# Tuning a minibinder against a DUF3293 domain-containing protein

The target sequence, from a DUF3293 domain-containing protein of Pseudomonadota: MTLKVGLFSSALANLHKTFHVECSVFTTAFNPFSCVVDDDINIARQALLKQDLLEQGLIFIEGIGRHPSGNWPGEPSLLVLGVPLKAAKNLGTRYEQNAVIWNGLDAVPQLMLLR

The starting binder, 70 residues long: MAEMTPEERFADWQRRFKEAVAAYRNAPPEEKERRRRILYEVYNEGPDFGWSPDGKEYIGPFLNLASALQ

Folding the sequences together gives this model.
Amino acid sequence: MTLKVGLFSSALANLHKTFHVECSVFTTAFNPFSCVVDDDINIARQALLKQDLLEQGLIFIEGIGRHPSGNWPGEPSLLVLGVPLKAAKNLGTRYEQNAVIWNGLDAVPQLMLLR
Amino acid sequence: MAEMTPEERFADWQRRFKEAVAAYRNAPPEEKERRRRILYEVYNEGPDFGWSPDGKEYIGPFLNLASALQ
Repeated sequence: MTLKVGLFSSALANLHKTFHVECSVFTTAFNPFSCVVDDDINIARQALLKQDLLEQGLIFIEGIGRHPSGNWPGEPSLLVLGVPLKAAKNLGTRYEQNAVIWNGLDAVPQLMLLR
Repeated sequence: MAEMTPEERFADWQRRFKEAVAAYRNAPPEEKERRRRILYEVYNEGPDFGWSPDGKEYIGPFLNLASALQ
């Protein structure tokens, strides 16, 4: 399932309906402040993010960010269900991200610049 | 005509994304919505993003490619 910012996603709308949520955030703990770090550091950071979400009782679906050049392994990411906009921005800031993608009731992904 | 390599296309996209972010941030209030639409168009020319339930297909942009914001 592919998402585009500013464009309606029926798949996302159906996912929100299935899980009885009105919003979600697509985010990661990888590469804080856009600095490429060692894989071990990124894996540990993502595990901390997942543990944090589990402790809050939040459901998440694993995804990834990748680019068309093909040489990068991609950036493992999480679609976290039921996170309101303010909480989504706080989550991204806590894990040192420059942006998150927040999805509201209209299922139109929005790029949220944190810095 | 010179063709860009995949790496050159990606670097060109990063540069254009940085410019679009700066244009959006610096835009006067009456231009903010127009600049946001341009920013979204540029972002969508980059890597795809999303999820794969079976884990075999990687989908979605690098969220840290907002790193062009540094």

The site spreads across the target's strands and neighbouring loops. It has hydrophobic patches around Leu3, Phe26, Ile101, Leu111 and Leu113, and backbone available for hydrogen bonding at Leu3 and Ile64. The binder meets it with two helices and a long C-terminal loop.

All structures and binding changes here are computed, not measured. Each mutant makes one substitution in the incumbent, the best design so far, and is compared with it.

## 1. Valine 21 to isoleucine

For valine 21 to isoleucine, the model expects binding to rise. In the binder's first helix, either residue only grazes target Leu113, so the local contacts don't explain the gain. Elsewhere, binder Pro61 now meets target Ile101, and binder Leu63 meets target Val100, which may reflect a better seated loop. Ile21 is carried forward.

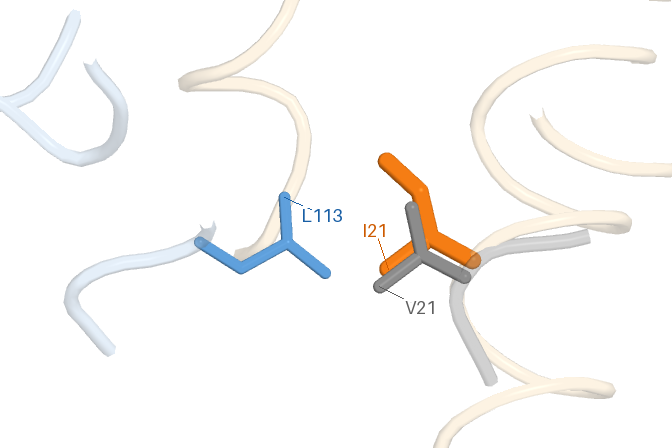
Valine 21 to isoleucine beside target Leu113, with the old side chain in gray, the new one in orange and the target in blue. Here and below, any dashes link polar atoms that lie close in one sampled model; the description keeps to bonds found in a majority of the models.

## 2. Glycine 60 to serine

With glycine 60 to serine, predicted binding comes out stronger than for the incumbent. This loop glycine offers only a backbone hydrogen bond to target Ile64. Serine keeps it, rests against target Pro76 and Ser77, and adds hydrogen bonds to the Ser77 side chain and the backbone of Gly63 and Ser77.

A small hydroxyl-bearing side chain seems to suit this polar spot, even though binder Phe62 and Leu63 give up some packing. Binder Ile21 and Glu57 also settle against target Leu113 and Ile64, respectively. This mutant becomes the incumbent.

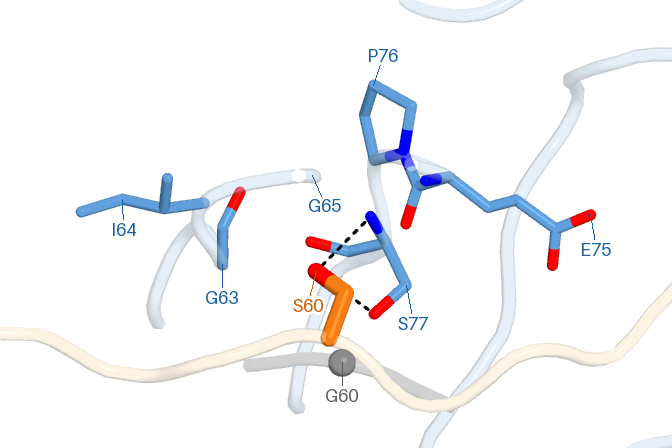
Glycine 60 to serine, with target Gly63, Ile64, Pro76 and Ser77.

## 3. Tyrosine 58 to phenylalanine

The computed binding outcome for tyrosine 58 to phenylalanine, relative to the incumbent, is a gain. The loop tyrosine lies against target Phe26, Glu62 and Gly63 and hydrogen bonds to Ser77. Phenylalanine loses that bond, keeps the backbone bond to target Ile64, and sits among Phe26, Ile61 and Leu79.

Without its hydroxyl, the ring probably fits these nonpolar neighbours better, and target Ser77 still has a partner in binder Ser60. Phe58 is kept.

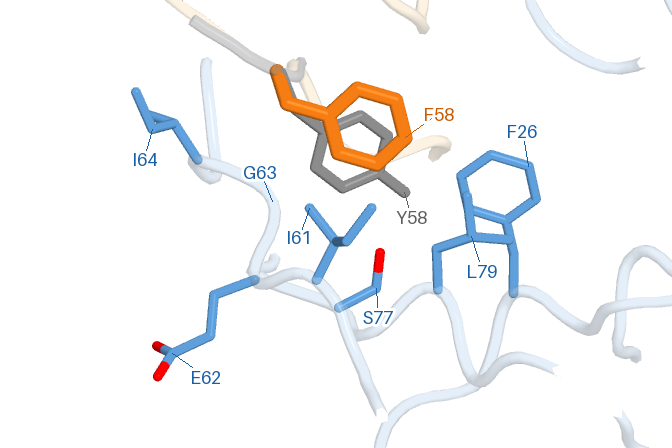
Tyrosine 58 to phenylalanine, with target Phe26, Ile61, Ser77 and Leu79.

## 4. Tyrosine 40 to alanine

Versus the incumbent, the tyrosine 40 to alanine mutant is predicted to bind worse. From the second helix, tyrosine covers target Val5, Gly6, Gln110 and Leu111, hydrogen bonding to Gln110 and the Leu111 backbone. Alanine reaches only Val5. Losing both the ring's surface and its polar anchor is the likely cost, and Tyr40 stays.

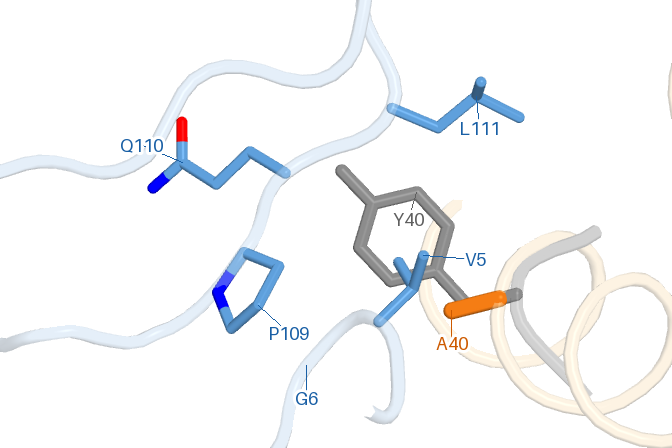
Tyrosine 40 to alanine, with target Val5, Gly6, Gln110 and Leu111.

## 5. Phenylalanine 10 to threonine

For phenylalanine 10 to threonine, the model expects binding to fall. This first-helix ring leans on target His67 and Pro68, whereas threonine touches Trp72 instead. Binder Pro47 also loses target Pro68. Aromatic faces pair well with histidine and proline rings, and a short polar side chain is probably a poor replacement. The incumbent stands.

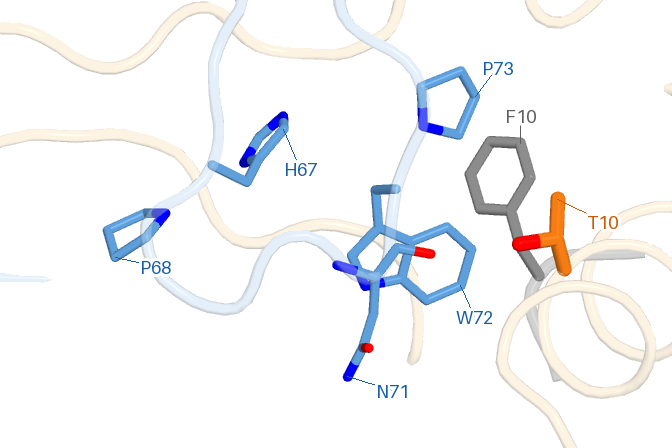
Phenylalanine 10 to threonine, with target His67, Pro68 and Trp72.

## 6. Proline 61 to methionine

With proline 61 to methionine, modelled binding comes out far weaker than for the incumbent. The loop proline nestles against target Phe26 and Ile101. The mutant cannot be placed reliably, so there are no new contacts to read. Methionine is also hydrophobic, which suggests that proline's compact shape or backbone restraint is what matters. Pro61 is retained.

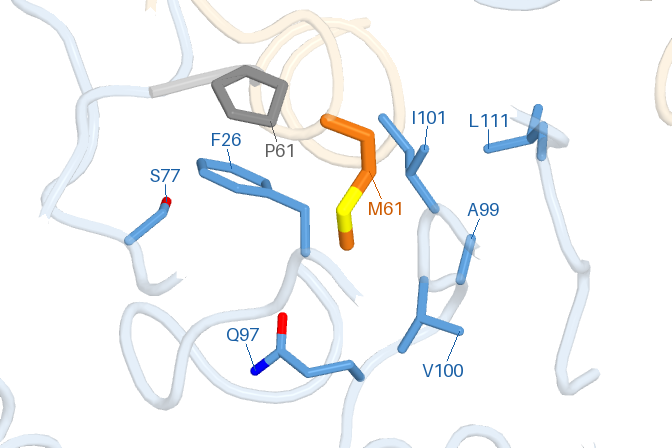
Proline 61 to methionine, with target Phe26, Val100 and Ile101.

## 7. Serine 67 to aspartate

Against the incumbent, the predicted outcome for serine 67 to aspartate is a large loss of binding. Near the binder's C terminus, serine only brushes target Val36, and the mutant has no trustworthy bound arrangement. So light a contact doesn't explain the drop, though the added charge might disturb the loop. The substitution is dropped.

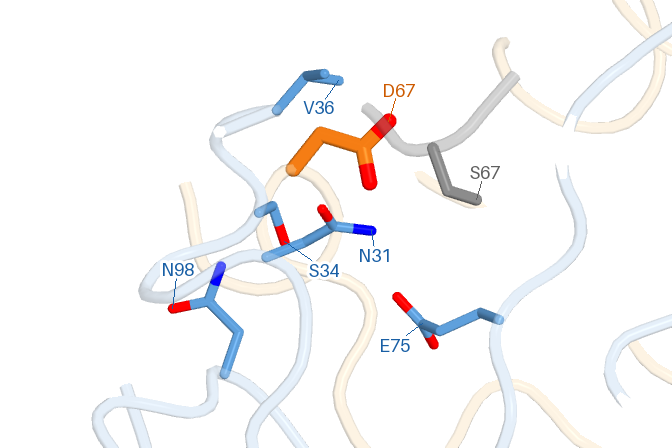
Serine 67 to aspartate, laid onto the incumbent's pose, with target Ser34, Val36 and Glu75.

## 8. Phenylalanine 58 to isoleucine

Versus the incumbent, the phenylalanine 58 to isoleucine mutant binds far worse in the model. Isoleucine touches target Ile61, Glu62 and Gly63, but loses Phe26, Leu79 and the backbone bond to Ile64, and the binder shifts.

Both tyrosine and phenylalanine reach target Phe26 and hold that bond, so the position appears to want an aromatic ring, preferably a nonpolar one. Phe58 remains.

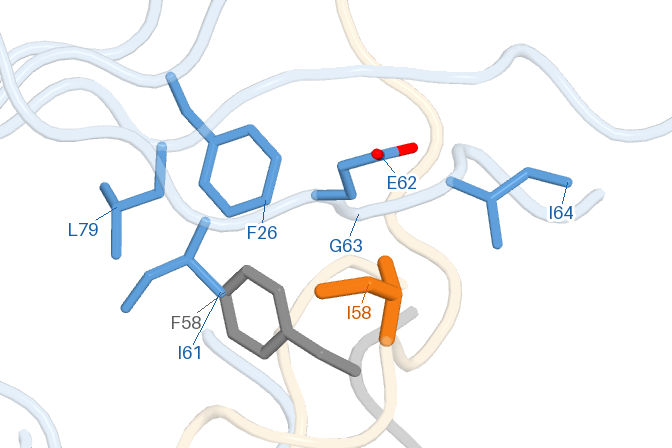
Phenylalanine 58 to isoleucine, with target Phe26, Ile61, Ile64 and Leu79.

## 9. Glutamate 7 to glycine

For glutamate 7 to glycine, the model expects binding to fall sharply. Early in the first helix, glutamate rests on target Ser69, while glycine makes no lasting contact. The binder moves, and its Phe10 comes away from target His67 and Pro68. Glycine tends to destabilize helices, so it may loosen the segment that positions that ring. Glu7 stays.

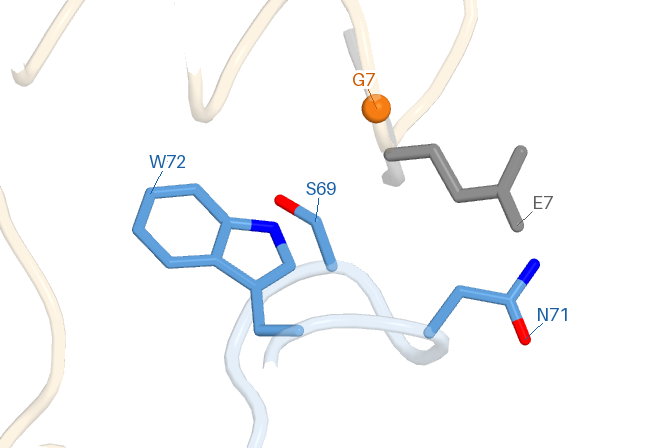
Glutamate 7 to glycine, with target Ser69, Asn71 and Trp72.

## 10. Leucine 63 to phenylalanine

With leucine 63 to phenylalanine, computed binding comes out weaker than for the incumbent. The loop leucine contacts target Thr27, Val100 and Ile101, and its backbone hydrogen bonds to Glu75. Phenylalanine keeps all this and adds target Phe26 and Ala99.

Its neighbours pay, however. Binder Ser60 and Phe62 lose packing with target Gly63 and Glu75, respectively, and binder Asn64 loses its bond to the target's Phe30 backbone. The larger ring plausibly pushes the loop out of place. Leu63 is kept.

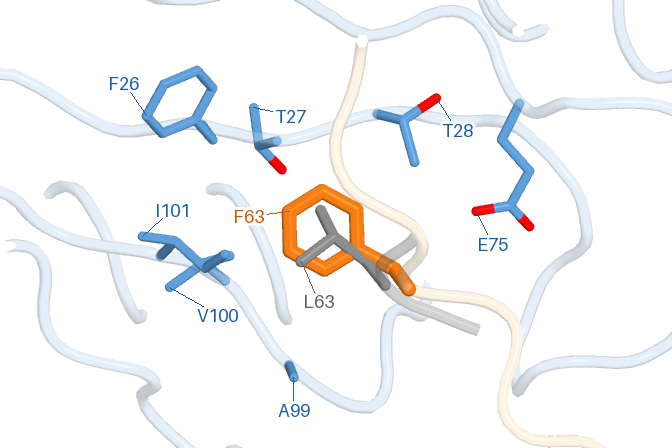
Leucine 63 to phenylalanine, with target Phe26, Thr27, Ala99, Val100 and Ile101.

## 11. Proline 61 to alanine

The modelled binding outcome for proline 61 to alanine, set against the incumbent, is a large loss. Where proline fits against target Phe26 and Ile101, alanine yields no dependable complex. Both a smaller and a longer side chain fare badly, strengthening the inference that proline's ring shapes this loop. The incumbent is unchanged.

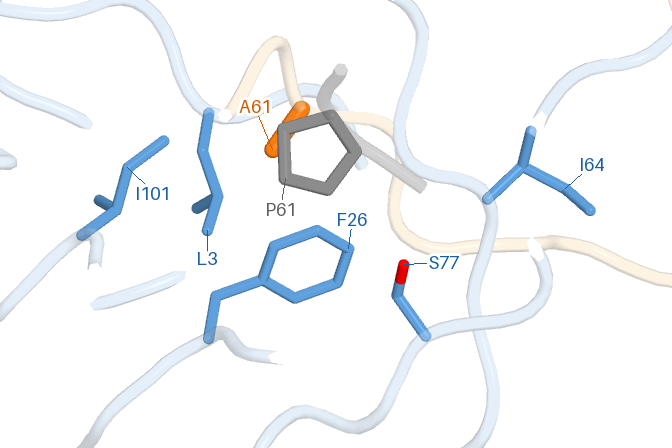
Proline 61 to alanine, with target Leu3, Phe26 and Ile101.

## 12. Phenylalanine 49 to glycine

Compared with the incumbent, the phenylalanine 49 to glycine mutant is expected to bind far worse. This loop phenylalanine sits among target Leu3, Phe26 and Ile101 and pairs its backbone with that of Leu3. The mutant's placement is uncertain. Glycine presumably leaves the hydrophobic patch uncovered while making the loop floppier. Phe49 remains.

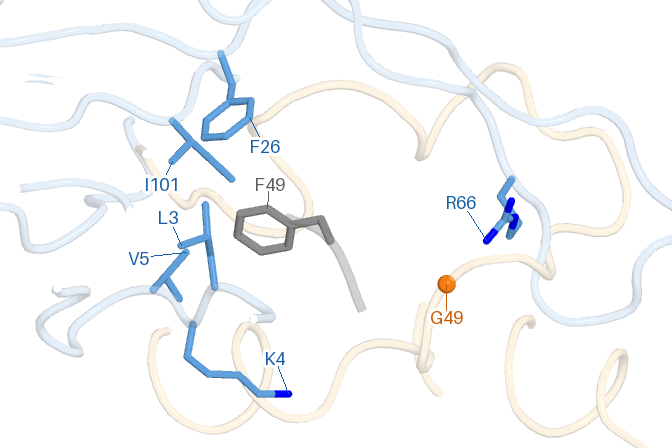
Phenylalanine 49 to glycine, laid onto the incumbent's pose, with target Leu3, Phe26 and Ile101.

## 13. Leucine 39 to isoleucine

For leucine 39 to isoleucine, the model expects a steep fall in binding. Leucine, in the second helix, presses against target Leu111, while isoleucine merely skims Leu111 and Leu113. Binder Ser60 and Asn64 also lose packing with target Gly63 and Asn31. Branching closer to the backbone may spoil the fit, although the contacts hardly account for so large an effect. Leu39 stays.

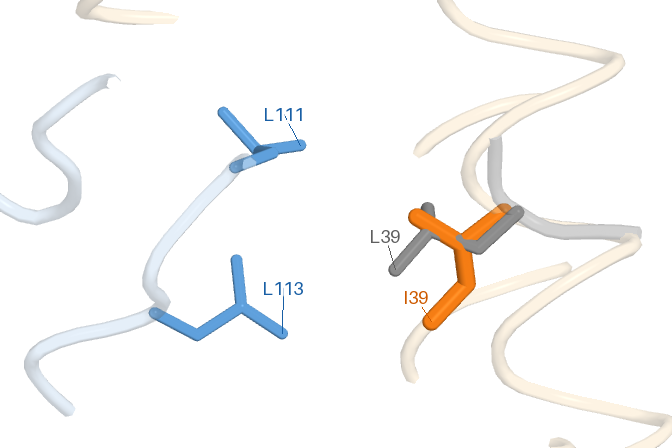
Leucine 39 to isoleucine, with target Leu111 and Leu113.

## 14. Serine 60 to proline

With serine 60 to proline, predicted binding comes out much weaker than for the incumbent. Proline touches target Gly63, Ile64, Pro76 and Ser77 but makes none of serine's hydrogen bonds. Binder Phe10 also loses target His67 and Pro68.

Proline has neither a hydroxyl nor a backbone NH, glycine has the NH, and serine has both. That matches their predicted order and suggests that hydrogen bonding governs this position. Ser60 is retained.

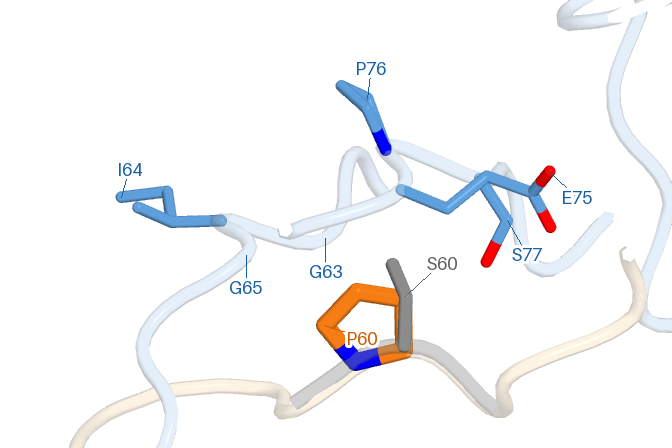
Serine 60 to proline, with target Gly63, Ile64, Pro76 and Ser77.

## 15. Asparagine 44 to phenylalanine

Relative to the incumbent, the computed outcome for asparagine 44 to phenylalanine is a heavy loss of binding. This second-helix asparagine lies against target Lys4 and hydrogen bonds to the Val5 backbone. No convincing placement emerges for the mutant. Phenylalanine's side chain cannot make that bond and may be too bulky so near the target's main chain. Asn44 stays.

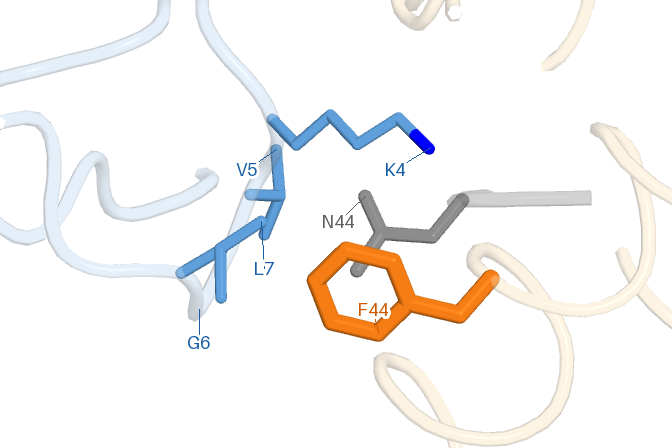
Asparagine 44 to phenylalanine, with target Lys4, Val5 and Gly6.

## 16. Asparagine 64 to leucine

Versus the incumbent, the asparagine 64 to leucine mutant is predicted to bind far worse. The loop asparagine hydrogen bonds to target Ser34, Glu75, Gln97 and the Phe30 backbone. Leucine holds no consistent contact, and binder Ser60 loses target Pro76 and its bond to the Ser77 backbone. The two side chains are similar in size, so the missing amide is the likely cause. Asn64 is kept.

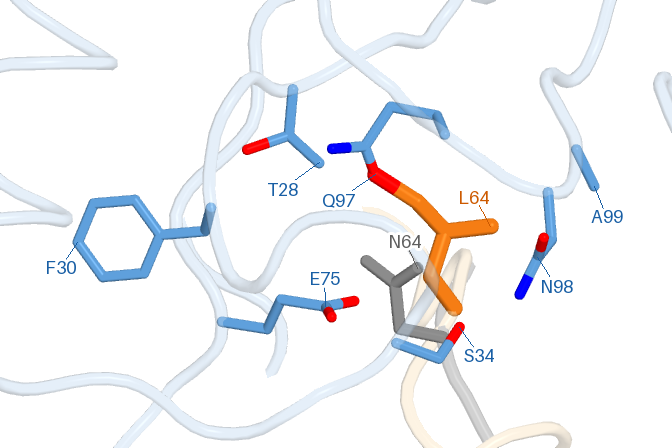
Asparagine 64 to leucine, with target Phe30, Ser34, Glu75 and Gln97.

## 17. Glutamine 70 to phenylalanine

For glutamine 70 to phenylalanine, the model expects binding to drop a long way. The binder's terminal glutamine has no stable partner, while phenylalanine reaches target Asn98 and Leu113. But the binder shifts: its Glu57 loses a salt bridge to target Arg66, and its Ser60 loses hold of target Gly63. The new contacts seem to cost more than they return, and Gln70 remains.

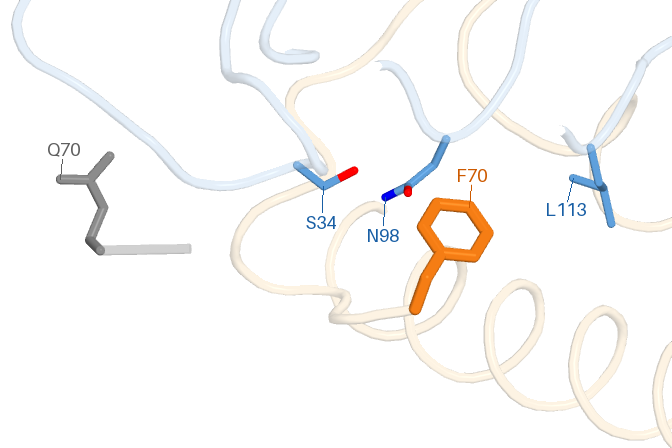
Glutamine 70 to phenylalanine, with the old binder laid onto the new pose, near target Ser34, Asn98 and Leu113.

## The resulting design

The best design is mutant 3, which combines valine 21 to isoleucine, glycine 60 to serine and tyrosine 58 to phenylalanine. It is predicted to bind far better than the start, and its interface is modelled with confidence.

Its sequence: MAEMTPEERFADWQRRFKEAIAAYRNAPPEEKERRRRILYEVYNEGPDFGWSPDGKEFISPFLNLASALQ

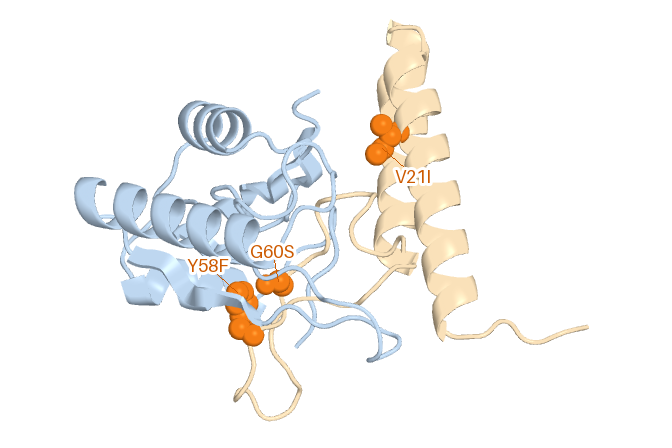
The whole final complex, with the target in pale blue, the binder in pale orange and the side chains that differ from the start as orange spheres.

## What this target wants from a binder

The predictions favor a precisely shaped binder loop that matches the target's chemistry residue by residue. Around target Phe26 and Ile101, that means phenylalanine at binder positions 49 and 58, proline at 61, and leucine rather than a larger ring at 63. The polar spots call for hydrogen bonders: serine at 60 for target Gly63, Ile64 and Ser77, and asparagine at 64 for target Ser34, Glu75 and Gln97.

On the binder's helices, the predictions favor Phe10 against target His67 and Pro68, and Ile21, Leu39 and Tyr40 along the target strand carrying Leu111 and Leu113. Binder Asn44 supplies a compact amide for the target's Val5 backbone.

They argue against trimming the binder's interface aromatics, putting glycine at 7 or aspartate at 67, and replacing the hydrogen bonders at 44, 60 or 64 with nonpolar residues. Extra bulk at 63 or 70 is disfavored too, apparently because the contacts it gains displace useful ones elsewhere.